# A minibinder against a Xylella diguanylate cyclase

The starting design is a 76-residue minibinder that lays its first two helices across helices and loops of its target, a diguanylate cyclase from Xylella.

Target sequence, possibly a single domain of the protein: MADHMLELRRDRDRARLLADVDSLTGALTRVAIERRLERDIDDARQMGTPLSVAFIDIDHFKRINDEYGHAAGDACLRQVVQRVRDWLRASDALGRHGGDELIAIFPGADLSAARRIAEGIRVAVSSQPLQFECTRLRCTLSLGVASWLPDESLEALLQRADNGLYASKAAGRDRVSSAM

Starting binder: MEDIKRQLEKKFGTLESSVRYQLGQGQKQGALRILDPAVDAIYAAFASEVTPEDEAEFRDYVERGRQKVLDLILAA

Here is the predicted structure of the unmutated complex.
């Protein structure tokens, strides 16, 4: 009886982990990162602490797929996620929002801090090529950063970060921008 | 503080790897341009996690890591 209950609990926990983690990259899924962001907004409201997010996009990702095939694009995504995660604190979170789009959450960081953290992420990716078989791939990131405003919805916060990401792409990519 | 030091050790390892790649390409100025944004990001990220009592130790640890990487660049 005890062994059966433990087995059921492990099966539930395994299923939850599979639903929350992107199988290609190991980042949180879109649903999981948004759920985490809801919790972090609640915490920031309660504690009166800052909270910031970044939308992150791999520059020219379609071209990598077109020129080197989808296996190269997959390797690029995996390695980008690894480098970004290595730059994040344990308290930060990283999720895959779409094909080549990532969301990072920076609890405790105001806009100025978040921009500097995002710049560190950008440099961490651009400073060395990625590896794919016998090829070295040069990748850069465009990032949009926004700080949570009190009483702002999750959707509004993400829209402001996305506006920043759009601004980065429009300004020539490989940069960090914020939108008010 | 021990957890923060573990995280910093990993970040300085990554930074050193990037710097060594740039130096291997003959890009000493490129290596220098990596250093300041990386250290800036570390200070920005951990400022709210370091207590006032630990602030001096934290700054000393980060500065020693920065200096080690800078010495690597200058010796190249």
């Amino acid at each position: 009886m005890a062994d059966h209950m433990l087995e059921l609990r492990r099966d539930r926990d395994r299923a939850r982990l599979l639903a929350d983690v992107d199988s290609l990259t190991g980042a949180l899924t879109r649903v999981a990162i948004e759920r985490r962001l809801e919790r972090d907004i609640d915490d920031a409201r309660q504690m009166g602490t800052p909270l910031s997010v970044a939308f992150i996009d791999i520059d020219h990702f379609k071209r990598i797929n077109d020129e080197y095939g989808h296996a190269a694009g997959d390797a690029c995504l995996r390695q980008v996620v690894q480098r970004v995660r290595d730059w994040l604190r344990a308290s930060d979170a990283l999720g895959r929002h779409g094909g080549d789009e990532l969301i990072a959450i920076f609890p405790g960081a105001d806009l100025s801090a978040a921009r500097r953290i995002a710049e560190g992420i950008r440099v961490a990716v651009s400073s060395q090529p990625l590896q794919f078989e016998c090829t070295r791939l040069r990748c850069t990131l465009s990032l949009g950063v926004a700080s949570w405003l009190p009483d702002e919805s999750l959707e509004a916060l993400l829209q402001r970060a996305d506006n920043g990401l759009y601004a980065s792409k429009a300004a020539g990519r490989d940069r960090v921008s914020s939108a008010m | 503080m021990e957890d923060i030091k573990r995280q910093l050790e990993k970040k300085f390892g990554t930074l050193e790897s990037s710097v060594r790649y740039q130096l291997g390409q003959g890009q000493k100025q490129g290596a220098l341009r990596i250093l300041d944004p990386a250290v800036d990001a570390i200070y920005a990220a951990f400022a709210s996690e370091v207590t006032p009592e630990d602030e001096a130790e934290f700054r000393d640890y980060v500065e020693r890591g920065r200096q080690k990487v800078l010495d690597l660049i200058l010796a190249a």

Binder helix 1 makes largely polar contacts, reaching from target D86 and A90 to the target loop at Q128 and P129. Binder helix 2 lies against target W87, R116, I117 and V123, and its far end meets target R89.

All structures and effects here are computational, so each verdict rests on a prediction rather than an assay. Each variant carries a replacement in the binder and is compared with the template, the best design so far.

## I34Y

Q: Binder I34, in helix 2, rests against target V123 and S127. Does I34Y improve predicted binding?

A: No, it makes predicted binding far worse. No reliable complex emerges, possibly because tyrosine's long ring does not fit the space that isoleucine fills.

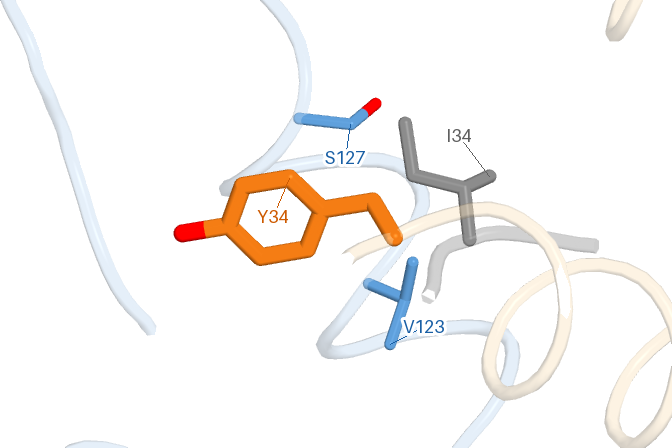
I34Y beside target V123 and S127, with the old side chain gray, the new one orange and target residues blue. Each close-up shows one of several predicted models, with close polar atoms joined by dashes; a bond that most other predictions lack is treated as absent in the text.

## E49R

Q: Binder E49, in helix 2, forms a salt bridge with target R89 and a hydrogen bond with target S91. Is E49R neutral for modelled binding?

A: No, it is highly detrimental, and the binder's placement becomes uncertain. Reversing the charge probably turns attraction to target R89 into repulsion.

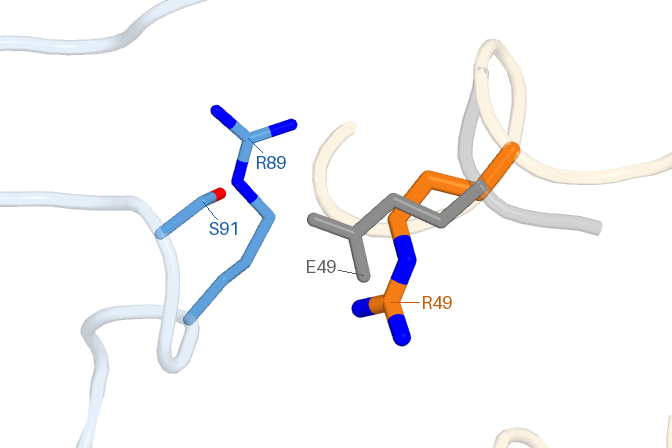
E49R with target R89 and S91.

## F46H

Q: Binder F46, in helix 2, lies against target R89. Does F46H weaken or strengthen the predicted grip?

A: It weakens it greatly, leaving no dependable binding mode. Histidine's smaller, more polar ring may be a poorer surface for arginine to lean on.

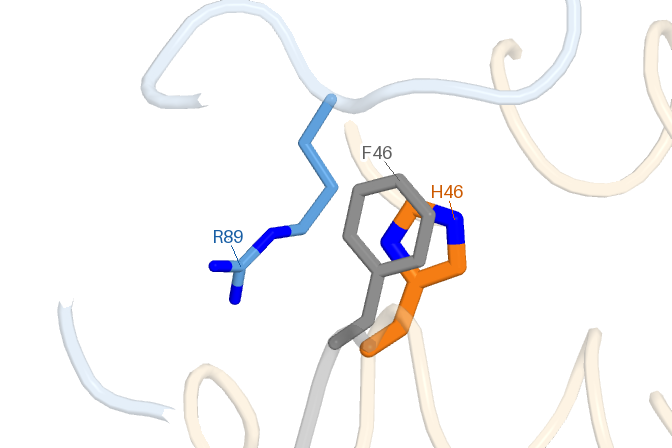
F46H beside target R89.

## Y21I

Q: Binder Y21, in helix 1, covers target Q128 and P129. If we introduce Y21I, should we expect the binder to improve?

A: No, expect a steep decline. The variant cannot be placed with confidence, which suggests that a short, branched side chain cannot cover this loop as a flat ring does.

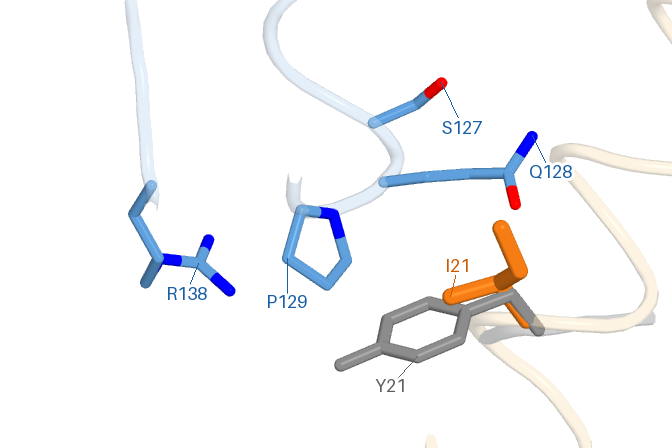
Y21I, overlaid on the template's pose, near target S127, Q128, P129 and R138.

## A41Q

Q: Binder A41, in helix 2, only grazes target R116, I117 and G120. Does A41Q improve computed binding?

A: No, it makes it much worse, and no convincing complex forms. Alanine's light contact may reflect a tight space, where glutamine would push the helices apart.

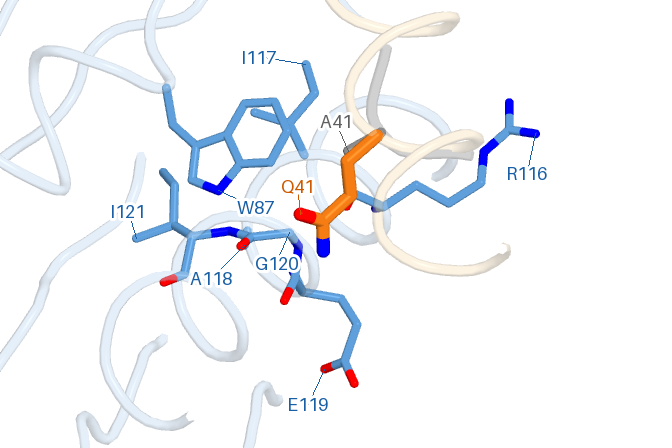
A41Q, overlaid on the template's pose, with target residues including W87, R116, I117 and G120.

## Q7K

Q: Binder Q7, in helix 1, hydrogen-bonds to the backbone of target A90. Is Q7K a neutral change for predicted binding?

A: No, it is strongly detrimental, with no trustworthy pose. Glutamine's amide can both donate and accept hydrogen bonds, whereas lysine's charged tip only donates and may suit this backbone poorly.

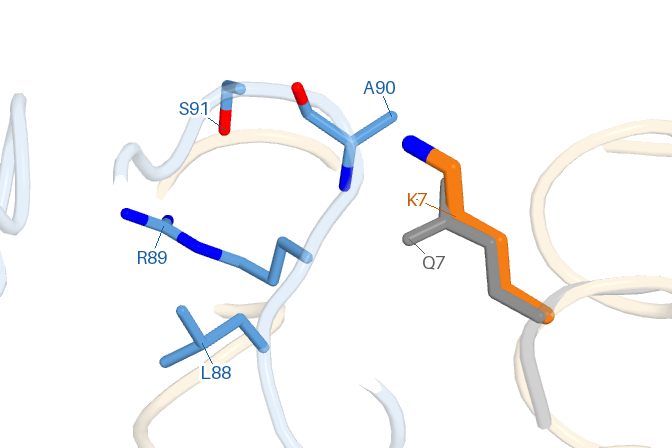
Q7K, overlaid on the template's pose, beside target L88 through S91.

## D40E

Q: Binder D40, in helix 2, sits against target R116. Does D40E weaken or strengthen the modelled grip?

A: It strengthens it, and D40E joins the template. Binder E40 now forms a salt bridge with target R116, probably because the extra methylene brings its charge within reach. Further along the helix, binder S48 gains contact with target G108.

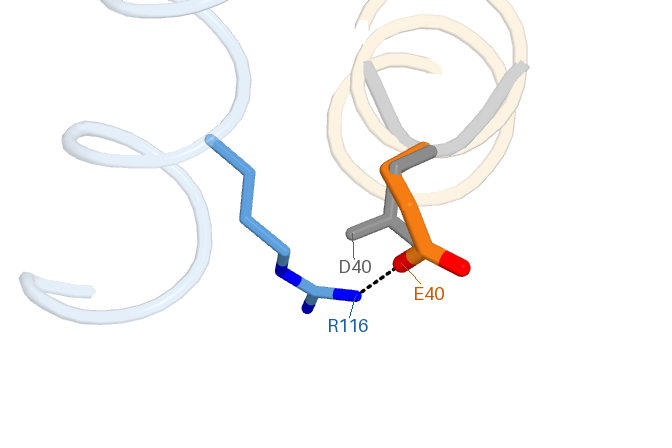
D40E beside target R116.

## Y21I on the D40E template

Q: Binder Y21 now hydrogen-bonds to target R136 as well as covering target Q128 and P129. If we introduce Y21I here, should we expect an improvement?

A: No, expect a large decline again, with the binder's position unresolved. Isoleucine offers neither a ring nor a polar group, and the gain at binder position 40 apparently cannot compensate.

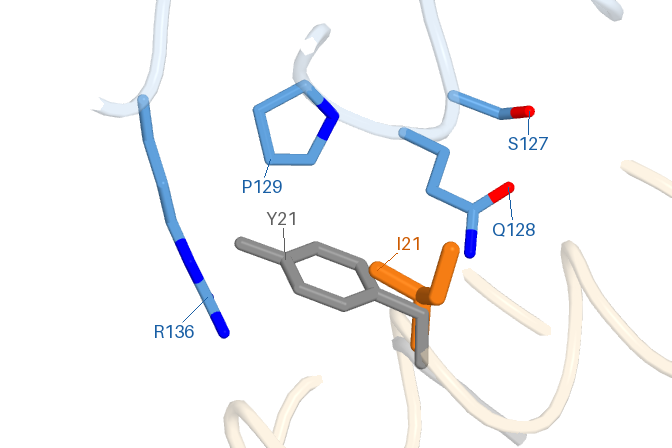
Y21I, overlaid on the template's pose, near target S127, Q128, P129 and R136.

## S48D

Q: Binder S48, in helix 2, nestles against target G108. Does S48D improve predicted binding?

A: No, it makes it far worse, and the modelled arrangement is unreliable. A larger, charged group may be hard to accommodate so close to the target's loop backbone.

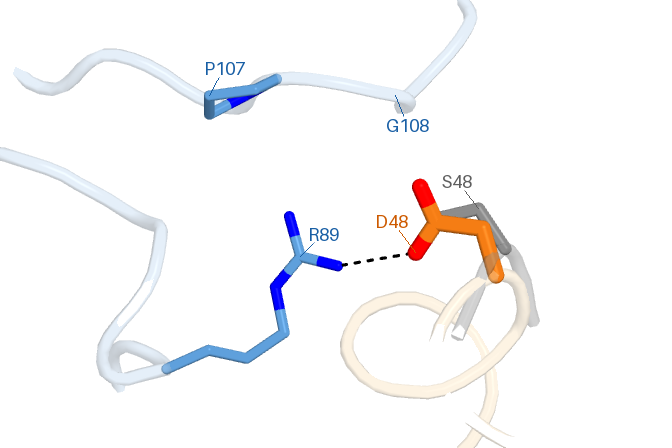
S48D with target R89, P107 and G108.

## K11L

Q: Binder K11, in helix 1, lies along target W87 and hydrogen-bonds to the backbone of target L88. Is K11L neutral as far as computed binding goes?

A: No, it is very detrimental and yields no well-defined complex. Leucine supplies hydrocarbon, but likely falls short because it lacks lysine's reach and hydrogen-bonding tip.

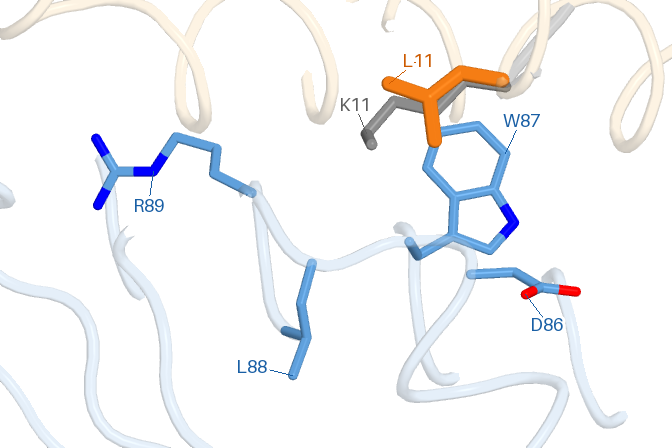
K11L, overlaid on the template's pose, beside target D86 through R89.

## S48P

Q: The template keeps binder S48 against target G108. Does S48P weaken or strengthen the predicted grip?

A: It weakens it, though less than S48D does. Binder P48 only brushes target G108. Proline lacks a backbone NH and may distort this end of the helix, loosening a fit that suits serine.

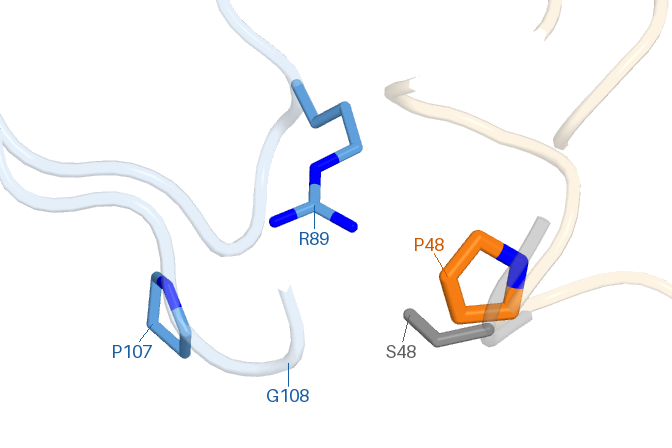
S48P with target R89, P107 and G108.

## P37L

Q: Binder P37, within helix 2, contacts target V123. If we introduce P37L, should we expect the binder to improve?

A: Yes, a large improvement is expected, and the template now carries P37L/D40E. Binder L37 rests against target E119 instead of V123, plausibly along the glutamate's hydrocarbon stem. Removing a proline may also steady the helix, so the new contact need not be the whole explanation.

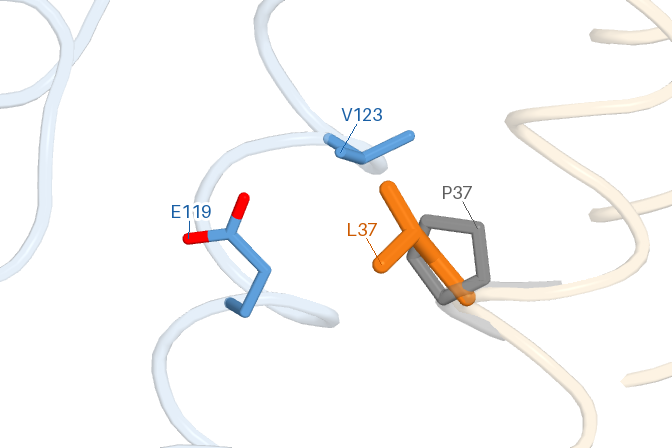
P37L with target E119 and V123.

## A41N

Q: Binder A41 still makes only slight contact with target R116, I117 and G120. Does A41N improve modelled binding?

A: No, it makes it much worse, with no credible placement. Even an amide shorter than glutamine seems too bulky or too polar to face target G120.

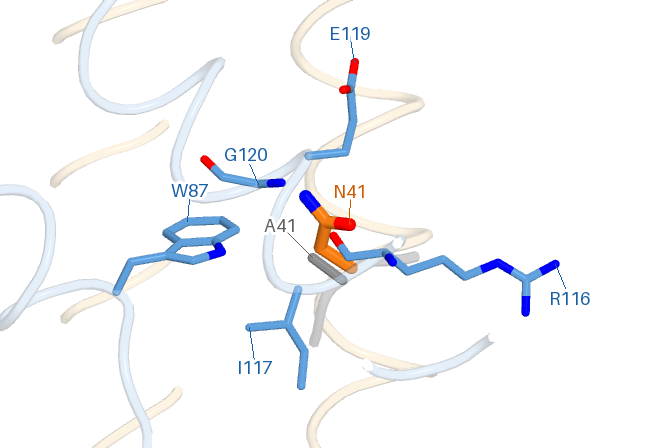
A41N among target W87, R116, I117, E119 and G120.

## Y21W

Q: Binder Y21 retains its contacts with target Q128 and P129 and its hydrogen bond to target R136. Is Y21W neutral for predicted binding?

A: Yes, roughly neutral, and the template keeps tyrosine. Binder W21 covers the same loop residues but loses the hydrogen bond. Taken with Y21I, this suggests that a broad aromatic face matters more than the hydroxyl.

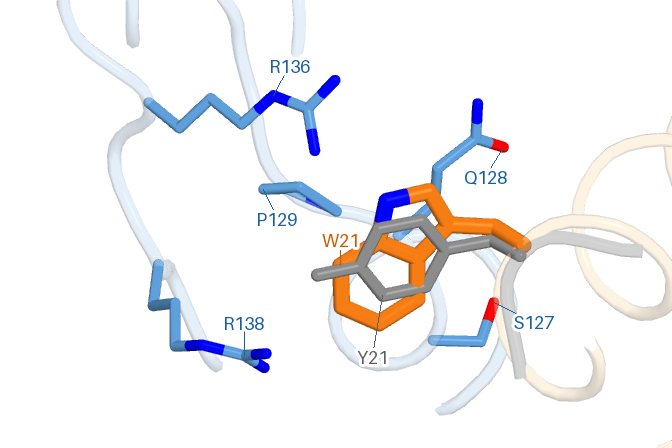
Y21W near target S127, Q128, P129, R136 and R138.

## A41Q on the P37L/D40E template

Q: Binder A41, a helical turn from the new L37, skims target R116, I117 and G120. Does A41Q weaken or strengthen the computed grip in this setting?

A: It weakens it sharply, and the pose is again doubtful. The improved template appears to have no more room here than the starting design.

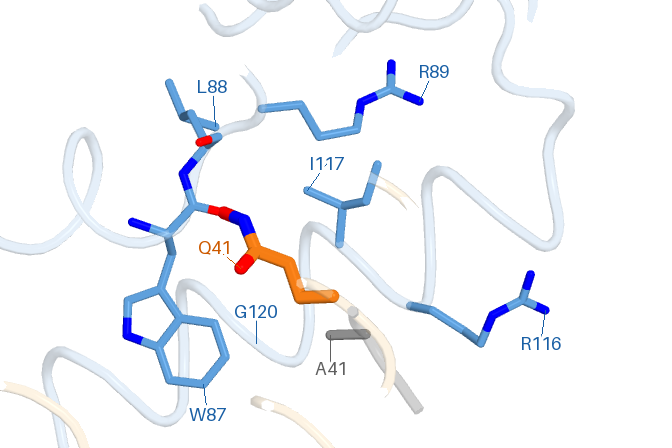
A41Q with target residues including W87, R116, I117 and G120.

## Q22M

Q: Binder Q22, in helix 1, hydrogen-bonds to the backbone of target S127. If we introduce Q22M, should we expect a better binder?

A: No, expect a decline. Binder M22 hardly meets target S127, and neighbouring binder Y21 loses its hydrogen bond to target R136. Methionine is similar in size but has no amide, so this edge of the interface probably loses an anchor.

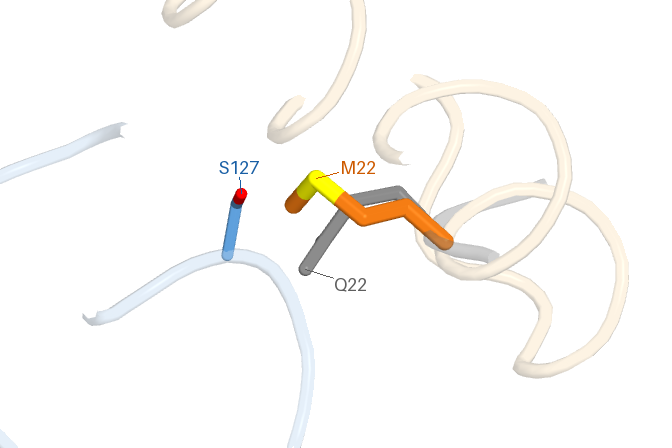
Q22M beside target S127.

## Q7M

Q: Binder Q7 now presses against target A90 as well as hydrogen-bonding to its backbone. Does Q7M improve predicted binding?

A: No, it makes it far worse, and no clear binding mode remains. Both a charged and a nonpolar replacement fare badly here, which points to the amide as the useful feature.

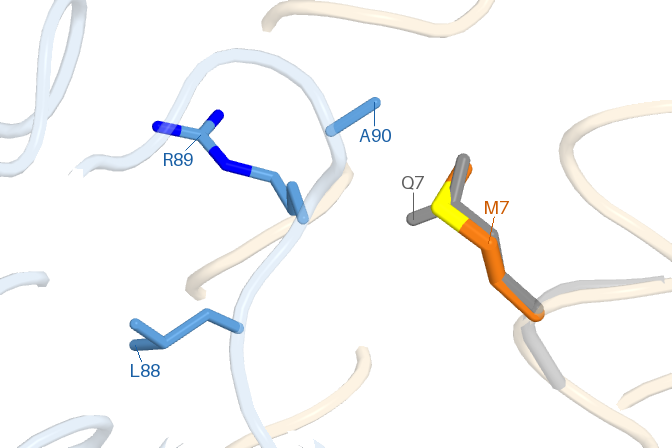
Q7M with target L88, R89 and A90.

## K11V

Q: Binder K11 lies against target W87 and, in this template, hydrogen-bonds to the backbones of target D86 and L88. Is K11V neutral for modelled binding?

A: No, it is severely detrimental, leaving the complex uncertain. Like leucine, valine has a side chain that cannot make those hydrogen bonds, and its weaker preference for helices may add to the cost.

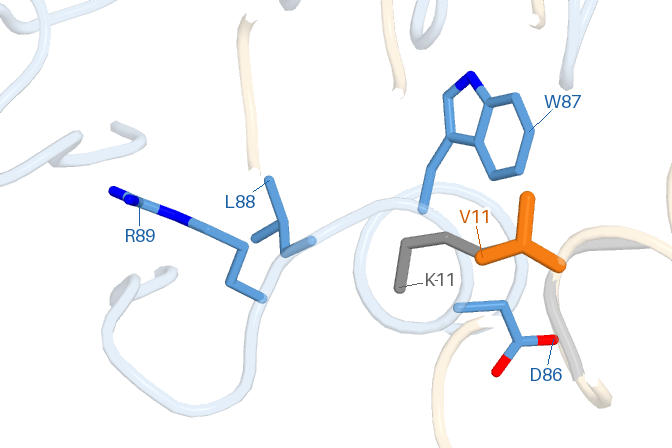
K11V, overlaid on the template's pose, beside target D86 through R89.

## The final design: P37L/D40E

The best design overall carries P37L/D40E. It is predicted to bind far better than the starting design, and its interface is modelled with confidence.

Final binder: MEDIKRQLEKKFGTLESSVRYQLGQGQKQGALRILDLAVEAIYAAFASEVTPEDEAEFRDYVERGRQKVLDLILAA

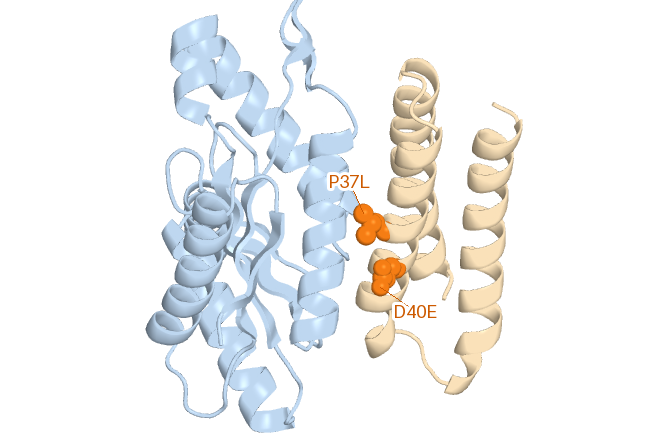
The final complex, with the target pale blue, the binder pale orange and the P37L/D40E side chains as orange spheres.

## What this target wants from a binder

On binder helix 2, the predictions favor leucine over proline at 37, and a glutamate at 40 long enough to pair with target R116. They favor keeping the binder residues around target R89: an aromatic F46, an acidic E49 and a small S48, which in the final model hydrogen-bonds to that arginine. Binder I34 fares better than tyrosine against target V123, and binder A41 seems to need its small size. Binder A38, I42, A44 and A45 add close packing, though no variant tests them.

On binder helix 1, the predictions favor side chains that hydrogen-bond to the target's backbone, namely glutamines at 7 and 22 and lysine at 11. Binder position 21 does best with a broad aromatic ring, tyrosine or tryptophan, over target Q128 and P129.

The predictions argue against exchanging those polar anchors for nonpolar side chains, placing positive charge at binder 7 or 49, enlarging 34 or 41, using histidine at 46, or putting aspartate or proline at 48. As binder A41 shows, a residue with little contact may still have little tolerance for change.